# A nanobody against Rickettsiales ribulose-phosphate 3-epimerase

This site on ribulose-phosphate 3-epimerase from Rickettsiales mixes charged lysines and aspartates with nonpolar side chains and exposed loop backbone. A binder has to cover the nonpolar surface without stripping water from polar groups for which it offers no partner. All structures and binding outcomes described here come from a model, and none has been measured.

Target sequence: MILISPSLLSANFLNLEKEIILLQDSGADMLHLDIMDGHFVPNLTFGSDMVKAIKDKTKLPLDVHLMINQPENWLKHYANSGADIITIHPESTKHLSRTISQIKELGIKAGVALLPTTNTDILEYILDQIDLILVMSVNPGFGGQKFMDNQLPKIAKLANIILNKNIILAVDGGINNETAKLCVANGANMLISGNYIFSGNYQERIDNLKQAKI

Starting nanobody: QVQLVETGGGLVQTGGSLRLSCKASGRTSEIYLVGWFRQAPGKERDFVAKIHWASPFTTYADSVKGRFTISRDNASNMVYLLMNNLKPEDTAVYYCAAAPRNGRNLLRPEDYDYWGQGTQVTVSS

Predicted complex (target, then binder):
Amino acid sequence: MILISPSLLSANFLNLEKEIILLQDSGADMLHLDIMDGHFVPNLTFGSDMVKAIKDKTKLPLDVHLMINQPENWLKHYANSGADIITIHPESTKHLSRTISQIKELGIKAGVALLPTTNTDILEYILDQIDLILVMSVNPGFGGQKFMDNQLPKIAKLANIILNKNIILAVDGGINNETAKLCVANGANMLISGNYIFSGNYQERIDNLKQAKI
Amino acid sequence: QVQLVETGGGLVQTGGSLRLSCKASGRTSEIYLVGWFRQAPGKERDFVAKIHWASPFTTYADSVKGRFTISRDNASNMVYLLMNNLKPEDTAVYYCAAAPRNGRNLLRPEDYDYWGQGTQVTVSS
């Protein structure tokens, strides 16, 4: 089964409540929330108060992606705001295993996001602690970028590494009906998509992504 | 008001399987999440698994991962717990529970508003 998590980075923020309701009614499985601090990535988005406001307006689980330095200082804020998954980058903390343990202690699913150049070997000693691996198929910070084909071998390698483990393999960046098929063929089971969904009929676009499993 | 009714409990041998069912009725539009809990004699209710009402997103207790599967059928307002490779320590009364949106991660019994009557599962050697 393929999970679809629309990225609210591409939503109309002046009409966010209606956007969220439409996504929920259009068959989205989760909502992907990109938190950017302007230091880890060259963009700023929103914080835990916005996550709380979104939680109050949807029944969908919240997939929170922390693109912030020293995320260990903020885990309680996002947990209390209603995150169902908190995903961090190894490059954002000196203490990856400890930070993953802190997320799990809050009762939240823990994810690790890999930048396009991040080696999968970073996961070797934490596979039993994590619930999700997020492969970035673009450089994080901005929506509407093109999918990086060189990430397909990384997705396939990770699918093999996590075989028979209860770990979600998610992909974010340049996801459309064509690149979704490539990701699913290489073992992804969760797709994060922004511009593709928001630039067309939401239900039709989400249905197309769910059908990517050939 | 949400009503929950469990079925499918019983006696089973070690290594066996059971499927529990939870039928939701009433104001089911209030439901954010459905969970399964279990209570062994003399113990508190322990979390087993949960599933979102609007999403196939699931969470499992470590003690049941890989053996138990929670699923839902939106058309019939049903939530299922398929229990495989049952062990004597799985013996308990199993409860279905539902919660509206409440801002918590819903791993504790006190996080849930609506409860079924429970169904007994007994695993013998």
């Amino acid at each position: 089964m393929i999970l679809i998590s629309p990225s609210l980075l591409s939503a109309n923020f002046l009409n966010l409540e209606k956007e969220i309701i439409l996504l929920q009614d259009s068959g989205a499985d989760m909502l992907h929330l990109d938190i950017m601090d302007g230091h880890f990535v060259p963009n700023l988005t929103f914080g835990s108060d916005m996550v709380k406001a979104i939680k109050d307006k949807t029944k969908l689980p919240l997939d929170v992606h922390l693109m912030i330095n020293q995320p260990e200082n903020w885990l309680k804020h996002y947990a209390n705001s209603g995150a169902d998954i908190i995903t961090i980058h190894p490059e954002s903390t000196k203490h990856l295993s400890r930070t993953i343990s802190q997320i799990k202690e809050l009762g939240i699913k823990a994810g690790v996001a890999l930048l396009p150049t991040t080696n999968t070997d970073i996961l070797e000693y934490i596979l039993d602690q994590i619930d999700l691996i997020l492969v970035m198929s673009v450089n994080p910070g901005f929506g509407g970028q093109k999918f990086m084909d060189n990430q397909l071998p990384k997705i396939a390698k990770l699918a093999n590494i996590i075989l028979n483990k209860n770990i979600i393999l998610a992909v974010d960046g340049g996801i459309n009906n064509e690149t979704a098929k490539l990701c699913v063929a290489n073992g992804a089971n969760m797709l994060i998509s922004g511009n593709y969904i928001f630039s067309g009929n939401y239900q039709e676009r989400i249905d197309n992504l769910k059908q990517a499993k050939i | 008001q949400v009503q929950l009714v469990e079925t499918g409990g019983g006696l089973v041998q070690t290594g066996g399987s059971l499927r529990l069912s939870c039928k939701a009725s009433g104001r089911t539009s209030e439901i954010y999440l459905v969970g399964w809990f279990r209570q062994a004699p003399g113990k508190e209710r322990d979390f087993v698994a949960k599933i979102h009402w609007a999403s196939p997103f699931t969470t499992y207790a470590d003690s049941v991962k890989g053996r138990f599967t929670i699923s839902r059928d939106n058309a019939s307002n049903m939530v299922y717990l398929l229990m495989n490779n049952l062990k004597p320590e799985d013996t308990a009364v199993y409860y279905c529970a539902a919660a509206p949106r409440n801002g918590r991660n819903l791993l504790r019994p006190e996080d849930y508003d609506y409860w079924g009557q429970g169904t007994q599962v007994t695993v013998s050697s």

Residues are numbered sequentially along each chain, not by an antibody scheme. Every mutation is in the binder, and each trial is compared with the template, the best design up to that point.

At the start, the binder's CDR2 lies across target Met1, Leu3, Asp29, Met30, Pro61, Ile85 and Lys109. CDR1 meets target Lys55 and Lys59, while CDR3 reaches target Asp56 and Gly107.

## Contacts around the target's lysines and Asp56

Trial 1 combines T59I in CDR2 with N105Y in CDR3, and predicted affinity is much lower. In the template, binder Thr59 rests against target Lys109, and binder Asn105 grazes target Leu106 and Gly107. Both replacements are bulkier and may crowd this edge, but the variant has no reliable pose to confirm that.

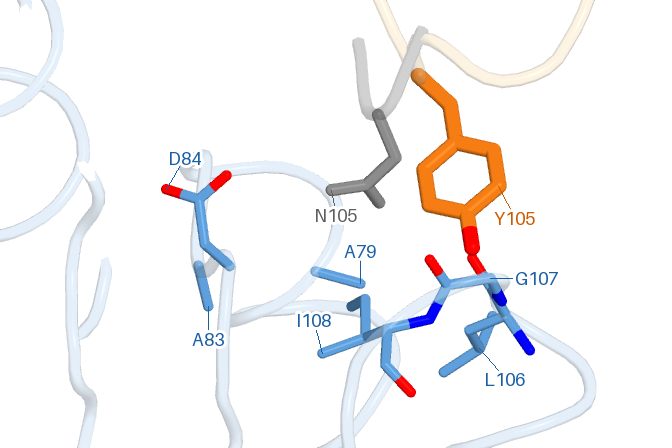
N105Y laid onto the template's pose near target Leu106 and Gly107, with the old side chain gray, the new one orange and target residues blue. These views use one predicted model apiece and draw its polar contacts as dashes; some don't hold up in repeat predictions, and the text doesn't count them.

Trial 2, T59R with R101P, is predicted to weaken binding greatly. The first mutation brings a positive charge beside target Lys109. The second removes CDR3's salt bridge to target Asp56 and restricts the loop's backbone. Either could be responsible, and the model cannot place the variant with confidence.

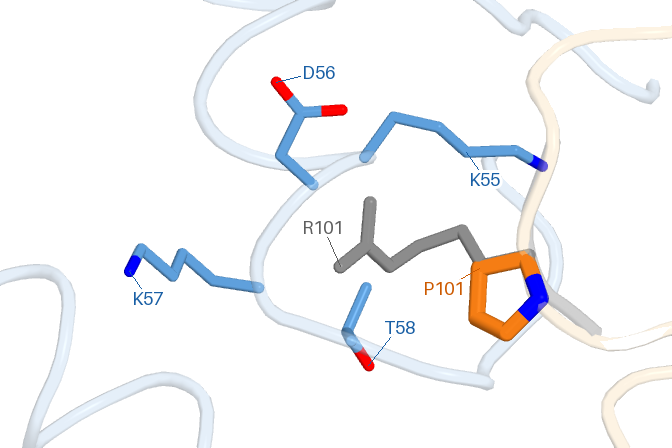
R101P laid onto the template's pose beside target Lys55 and Asp56.

With E30F, I31L, Y32E and R101K, trial 3 is far less likely to bind, by the model. Binder Glu30 and Ile31 only brush target Lys59, whereas binder Tyr32 lies against it and hydrogen-bonds to target Lys55. Replacing three consecutive CDR1 residues may reshape the loop, although no dependable pose shows the new contacts.

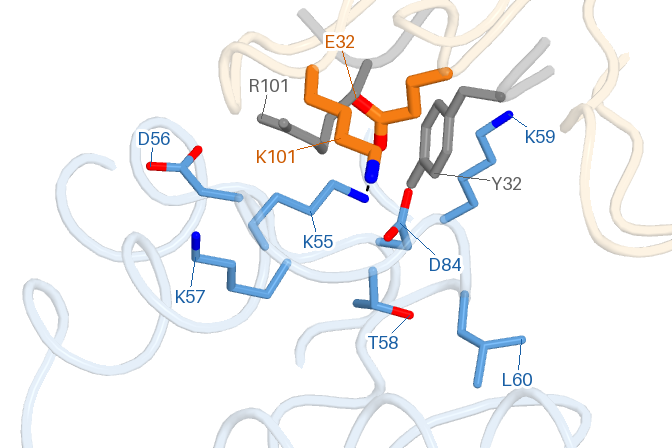
Y32E and R101K with target Lys55, Asp56 and Lys59.

Trial 4 introduces S29H, P56Q, T58V and T59I, and the modelled interface deteriorates sharply. Binder Ser29 and Thr58 bond through their backbones to target Lys59 and Lys109 respectively, which other residues could in principle also do. Binder Pro56 fits against target Met1, Leu3 and Asp29, where a flexible, polar glutamine may be a poor substitute. The variant's placement is uncertain, and no single mutation can be blamed.

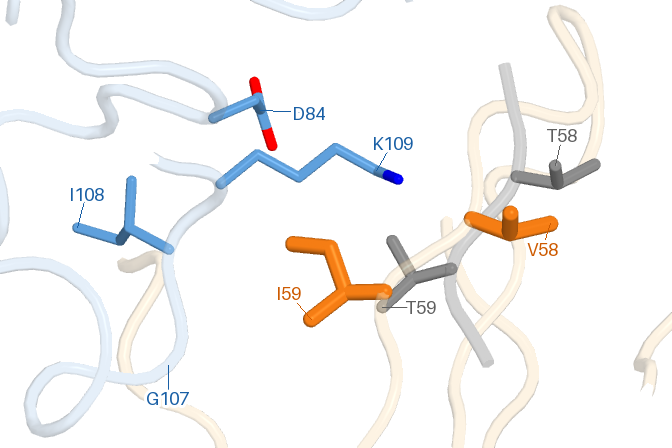
T58V and T59I near target Gly107, Ile108 and Lys109.

Trial 5 pairs Y32I with R101K and leaves predicted affinity about the same. Binder Ile32 keeps the contact with target Lys59 but cannot hydrogen-bond to target Lys55. Binder Lys101 finds no lasting partner, while binder Phe57 gains contact with target Asp84. The lost hydrogen bonds and salt bridge therefore seem dispensable, or their loss is offset. The template stays as it is.

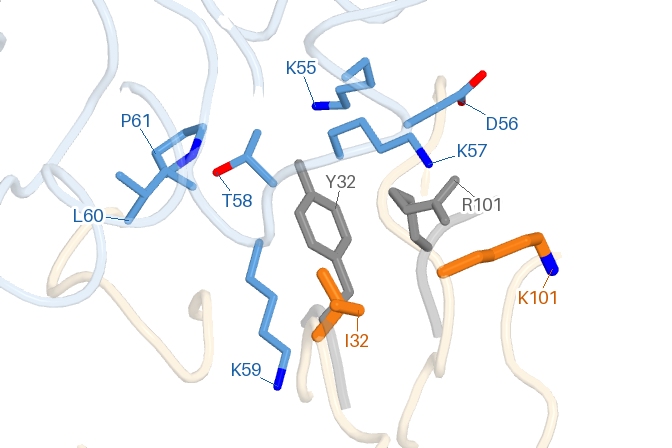
Y32I and R101K beside target Lys55, Asp56 and Lys59.

## The CDR2 turn at target Asp29

Trial 6, S55N with N105M, is predicted to diminish binding severely. The small binder Ser55 sits against target Asp29 and Pro61 and hydrogen-bonds to the aspartate's backbone. Asparagine may be too long for that geometry, but without a trustworthy pose, the methionine in CDR3 cannot be excluded as the cause.

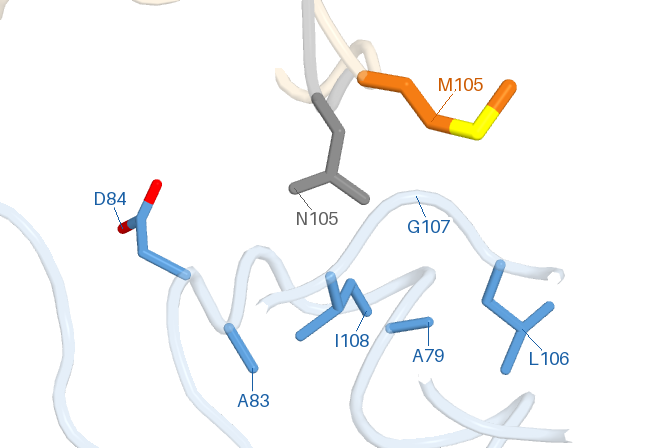
N105M laid onto the template's pose near target Leu106, Gly107 and Ile108.

In trial 7, E30I and S55D give much lower predicted affinity. An aspartate at binder position 55 would face target Asp29, so charge repulsion is plausible. Binder Glu30 has little direct contact to lose, though its part is not isolated, and the model settles on no clear pose.

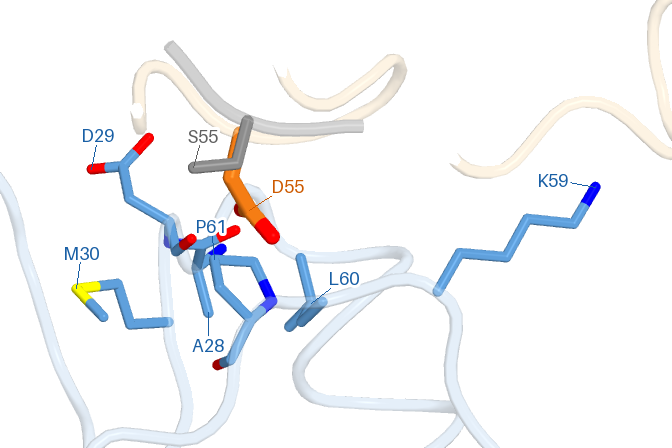
S55D laid onto the template's pose near target Asp29, Met30 and Pro61.

Trial 8 makes Y32Q and S55G, and the modelled interface deteriorates greatly, leaving no convincing placement. Glycine removes the hydroxyl beside target Asp29 and may loosen the turn, while glutamine removes the ring lying on target Lys59. Every replacement of binder Ser55 so far accompanies a large predicted loss, though always alongside another mutation.

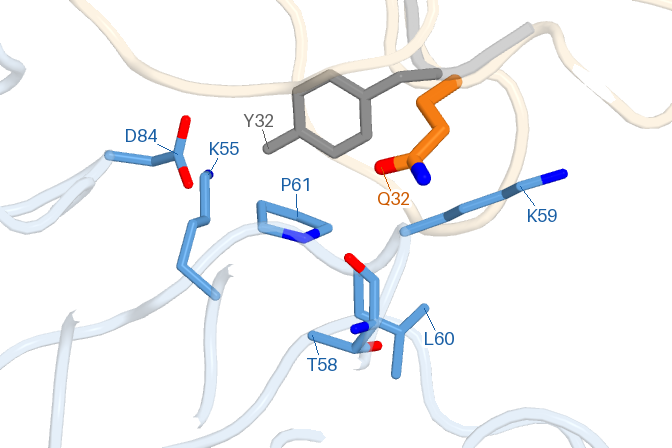
Y32Q laid onto the template's pose beside target Lys55 and Lys59.

## The target loop from Lys59 to Pro61

Trial 9 combines H52Y with P100V, and predicted affinity is higher. In CDR2, binder His52 touches only target Pro61. Tyrosine reaches further, lying against target Lys59, Leu60, Pro61 and Asp84 and hydrogen-bonding to target Lys55 and Asp84. A ring with a polar tip appears well suited to this mixed surface.

Binder position 100 makes no persistent contact before or after, but valine could alter CDR3, where binder Arg104 now touches target Ala79 and bonds to target Asn80. Both mutations enter the template.

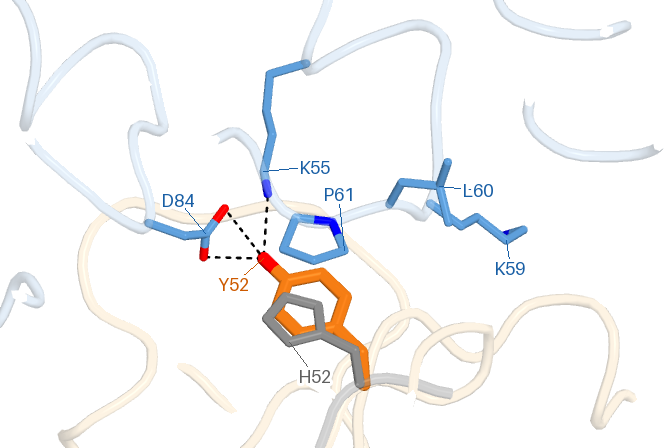
H52Y among target Lys55, Lys59, Leu60, Pro61 and Asp84.

Trial 10, Y32I with A54V, is predicted to strengthen binding greatly. Both binder positions touch target Lys59 before and after, and branched aliphatic side chains may fit more snugly around the lysine's hydrocarbon stem. In this template, binder Tyr32 no longer has a hydrogen bond to target Lys55 to lose, which may explain some of the contrast with trial 5. Binder Asn102 also gains a bond to the backbone of target Thr58. The pair is carried forward, with its separate contributions unresolved.

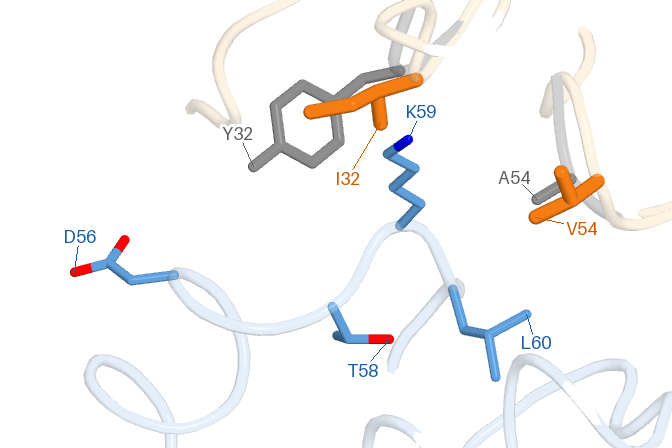
Y32I and A54V around target Thr58, Lys59 and Leu60.

## The CDR3 rim and the nonpolar patch under CDR2

Trial 11 makes E30D and N105A, with little change in predicted affinity. Binder Asp30 skims target Lys59 much as glutamate does. Alanine gives up the hydrogen bond that binder Asn105 now makes to the backbone of target Leu106, keeping only glancing contacts. That rim bond may be worth little more than a bond to water. Neither mutation is adopted at this step.

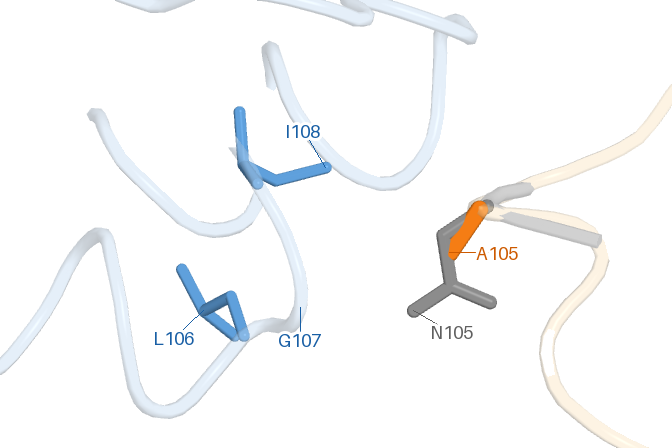
N105A beside target Leu106, Gly107 and Ile108.

Carrying P56Y, F57N, T59Y and R104H, trial 12 is far less likely to bind, by the model. In the template, binder Phe57 spans target Met30, Pro61, Asp84, Ile85 and Lys109, a surface that a small, polar asparagine is unlikely to cover. The variant also replaces the neighbouring proline, adds bulk near target Lys109 and changes the arginine that bonds to target Asn80. No reliable pose emerges, and these effects cannot be separated.

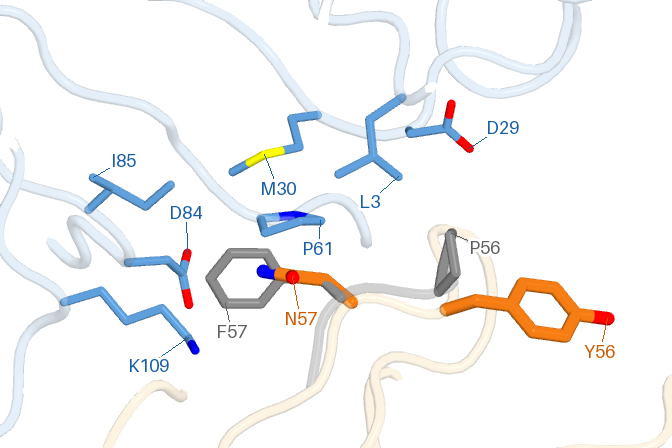
P56Y and F57N laid onto the template's pose near target Leu3, Met30, Pro61 and Ile85.

Trial 13 pairs P56R with L107Q, and predicted affinity is much lower. Binder Arg56 loses the proline's contacts with target Met1, Leu3 and Asp29. Binder Val54, Ser55 and Phe57 also lose touch with target Lys59, Pro61 and Asp84 respectively, suggesting that the compact, rigid proline helps seat the whole turn.

In CDR3, binder Gln107 stays against target Gly107 and adds a hydrogen bond to its backbone, and binder Asn102 gains one to the backbone of target Asp56. These additions apparently do not make up for the lost packing.

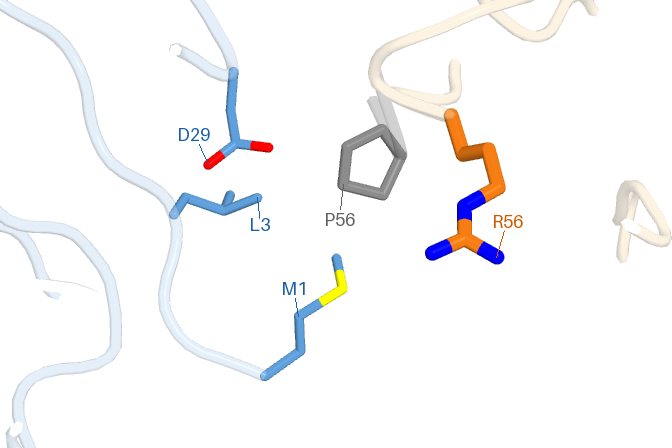
P56R with target Met1, Leu3 and Asp29.

Trial 14 introduces E30D, L33V, R104P and N105A, which together are predicted to boost binding. Binder Pro104 rests on target Asn80 in place of the arginine's hydrogen bond, while binder Asp30, Val33 and Ala105 make no lasting target contact. Binder Asn102 exchanges its bond to the backbone of target Lys55 for bonds to that lysine's side chain and the backbone of target Leu60.

Proline may hold CDR3 in a favorable shape. Since E30D and N105A together change little in trial 11, R104P or an indirect effect of L33V is the likelier source of the gain. All four mutations join the template.

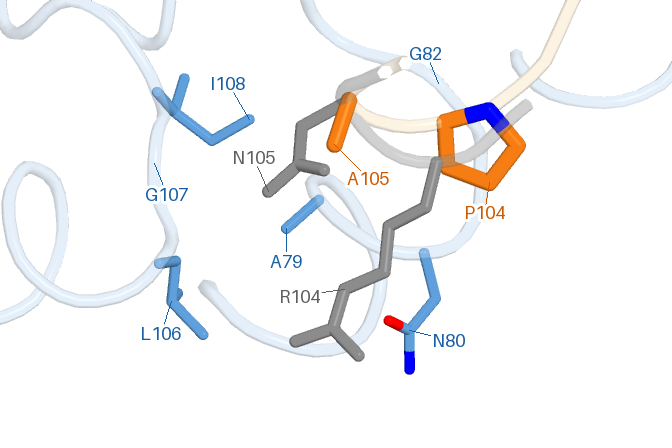
R104P and N105A near target Ala79, Asn80, Leu106 and Gly107.

In trial 15, with F57L and the reversion P104R, the modelled interface deteriorates. Binder Leu57 still touches target Pro61 and Lys109 but no longer reaches target Met30, Asp84 or Ile85, suggesting that the ring's breadth matters as well as its hydrophobicity. Binder Arg104 only grazes target Ala79 and Asn80, and binder Asn102 shifts a backbone-directed bond from target Leu60 to target Lys55. Either mutation could contribute, and neither is kept.

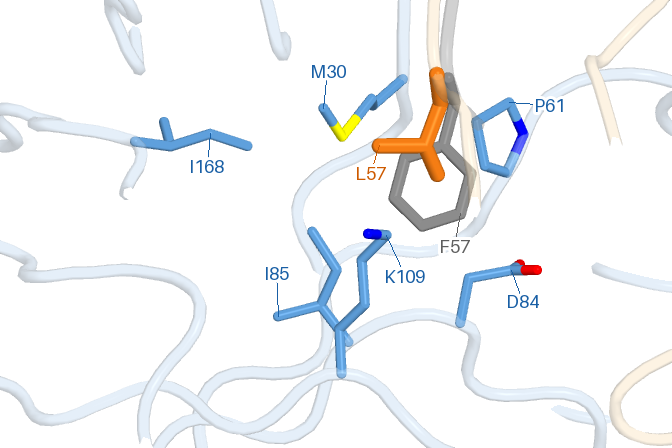
F57L among target Met30, Pro61, Asp84, Ile85 and Lys109.

## The whole interface

The best design is the one from trial 14, which differs from the start by E30D, Y32I, L33V, H52Y, A54V, P100V, R104P and N105A. Its predicted affinity is much higher than that of the starting nanobody, and its interface is modelled with confidence.

Final sequence: QVQLVETGGGLVQTGGSLRLSCKASGRTSDIIVVGWFRQAPGKERDFVAKIYWVSPFTTYADSVKGRFTISRDNASNMVYLLMNNLKPEDTAVYYCAAAVRNGPALLRPEDYDYWGQGTQVTVSS

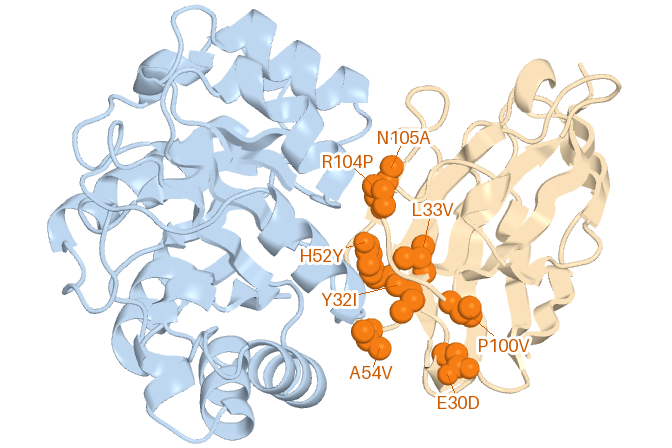
The final complex, with the target pale blue, the binder pale orange and side chains that differ from the start shown as orange spheres.

The predictions favor an interface carried by CDR2. At binder position 52, they favor a tyrosine that covers the target's Lys59 to Pro61 loop and bonds to target Lys55 and Asp84. The turn that follows keeps a small hydrogen-bonding Ser55, a rigid Pro56 and a broad aromatic Phe57. Around this core, branched nonpolar residues at binder positions 32 and 54 flank target Lys59. In CDR3, binder Asn102 bonds to target Lys55 and nearby backbone, with a compact proline at binder position 104.

The predictions disfavor replacing binder Ser55, putting large or charged residues at position 56, shrinking the ring at 57, or adding bulk at 59 and 105. Because every trial changes several residues, these preferences remain inferences. Overall, the model favors preserving close CDR2 packing over adding hydrogen bonds at the rim.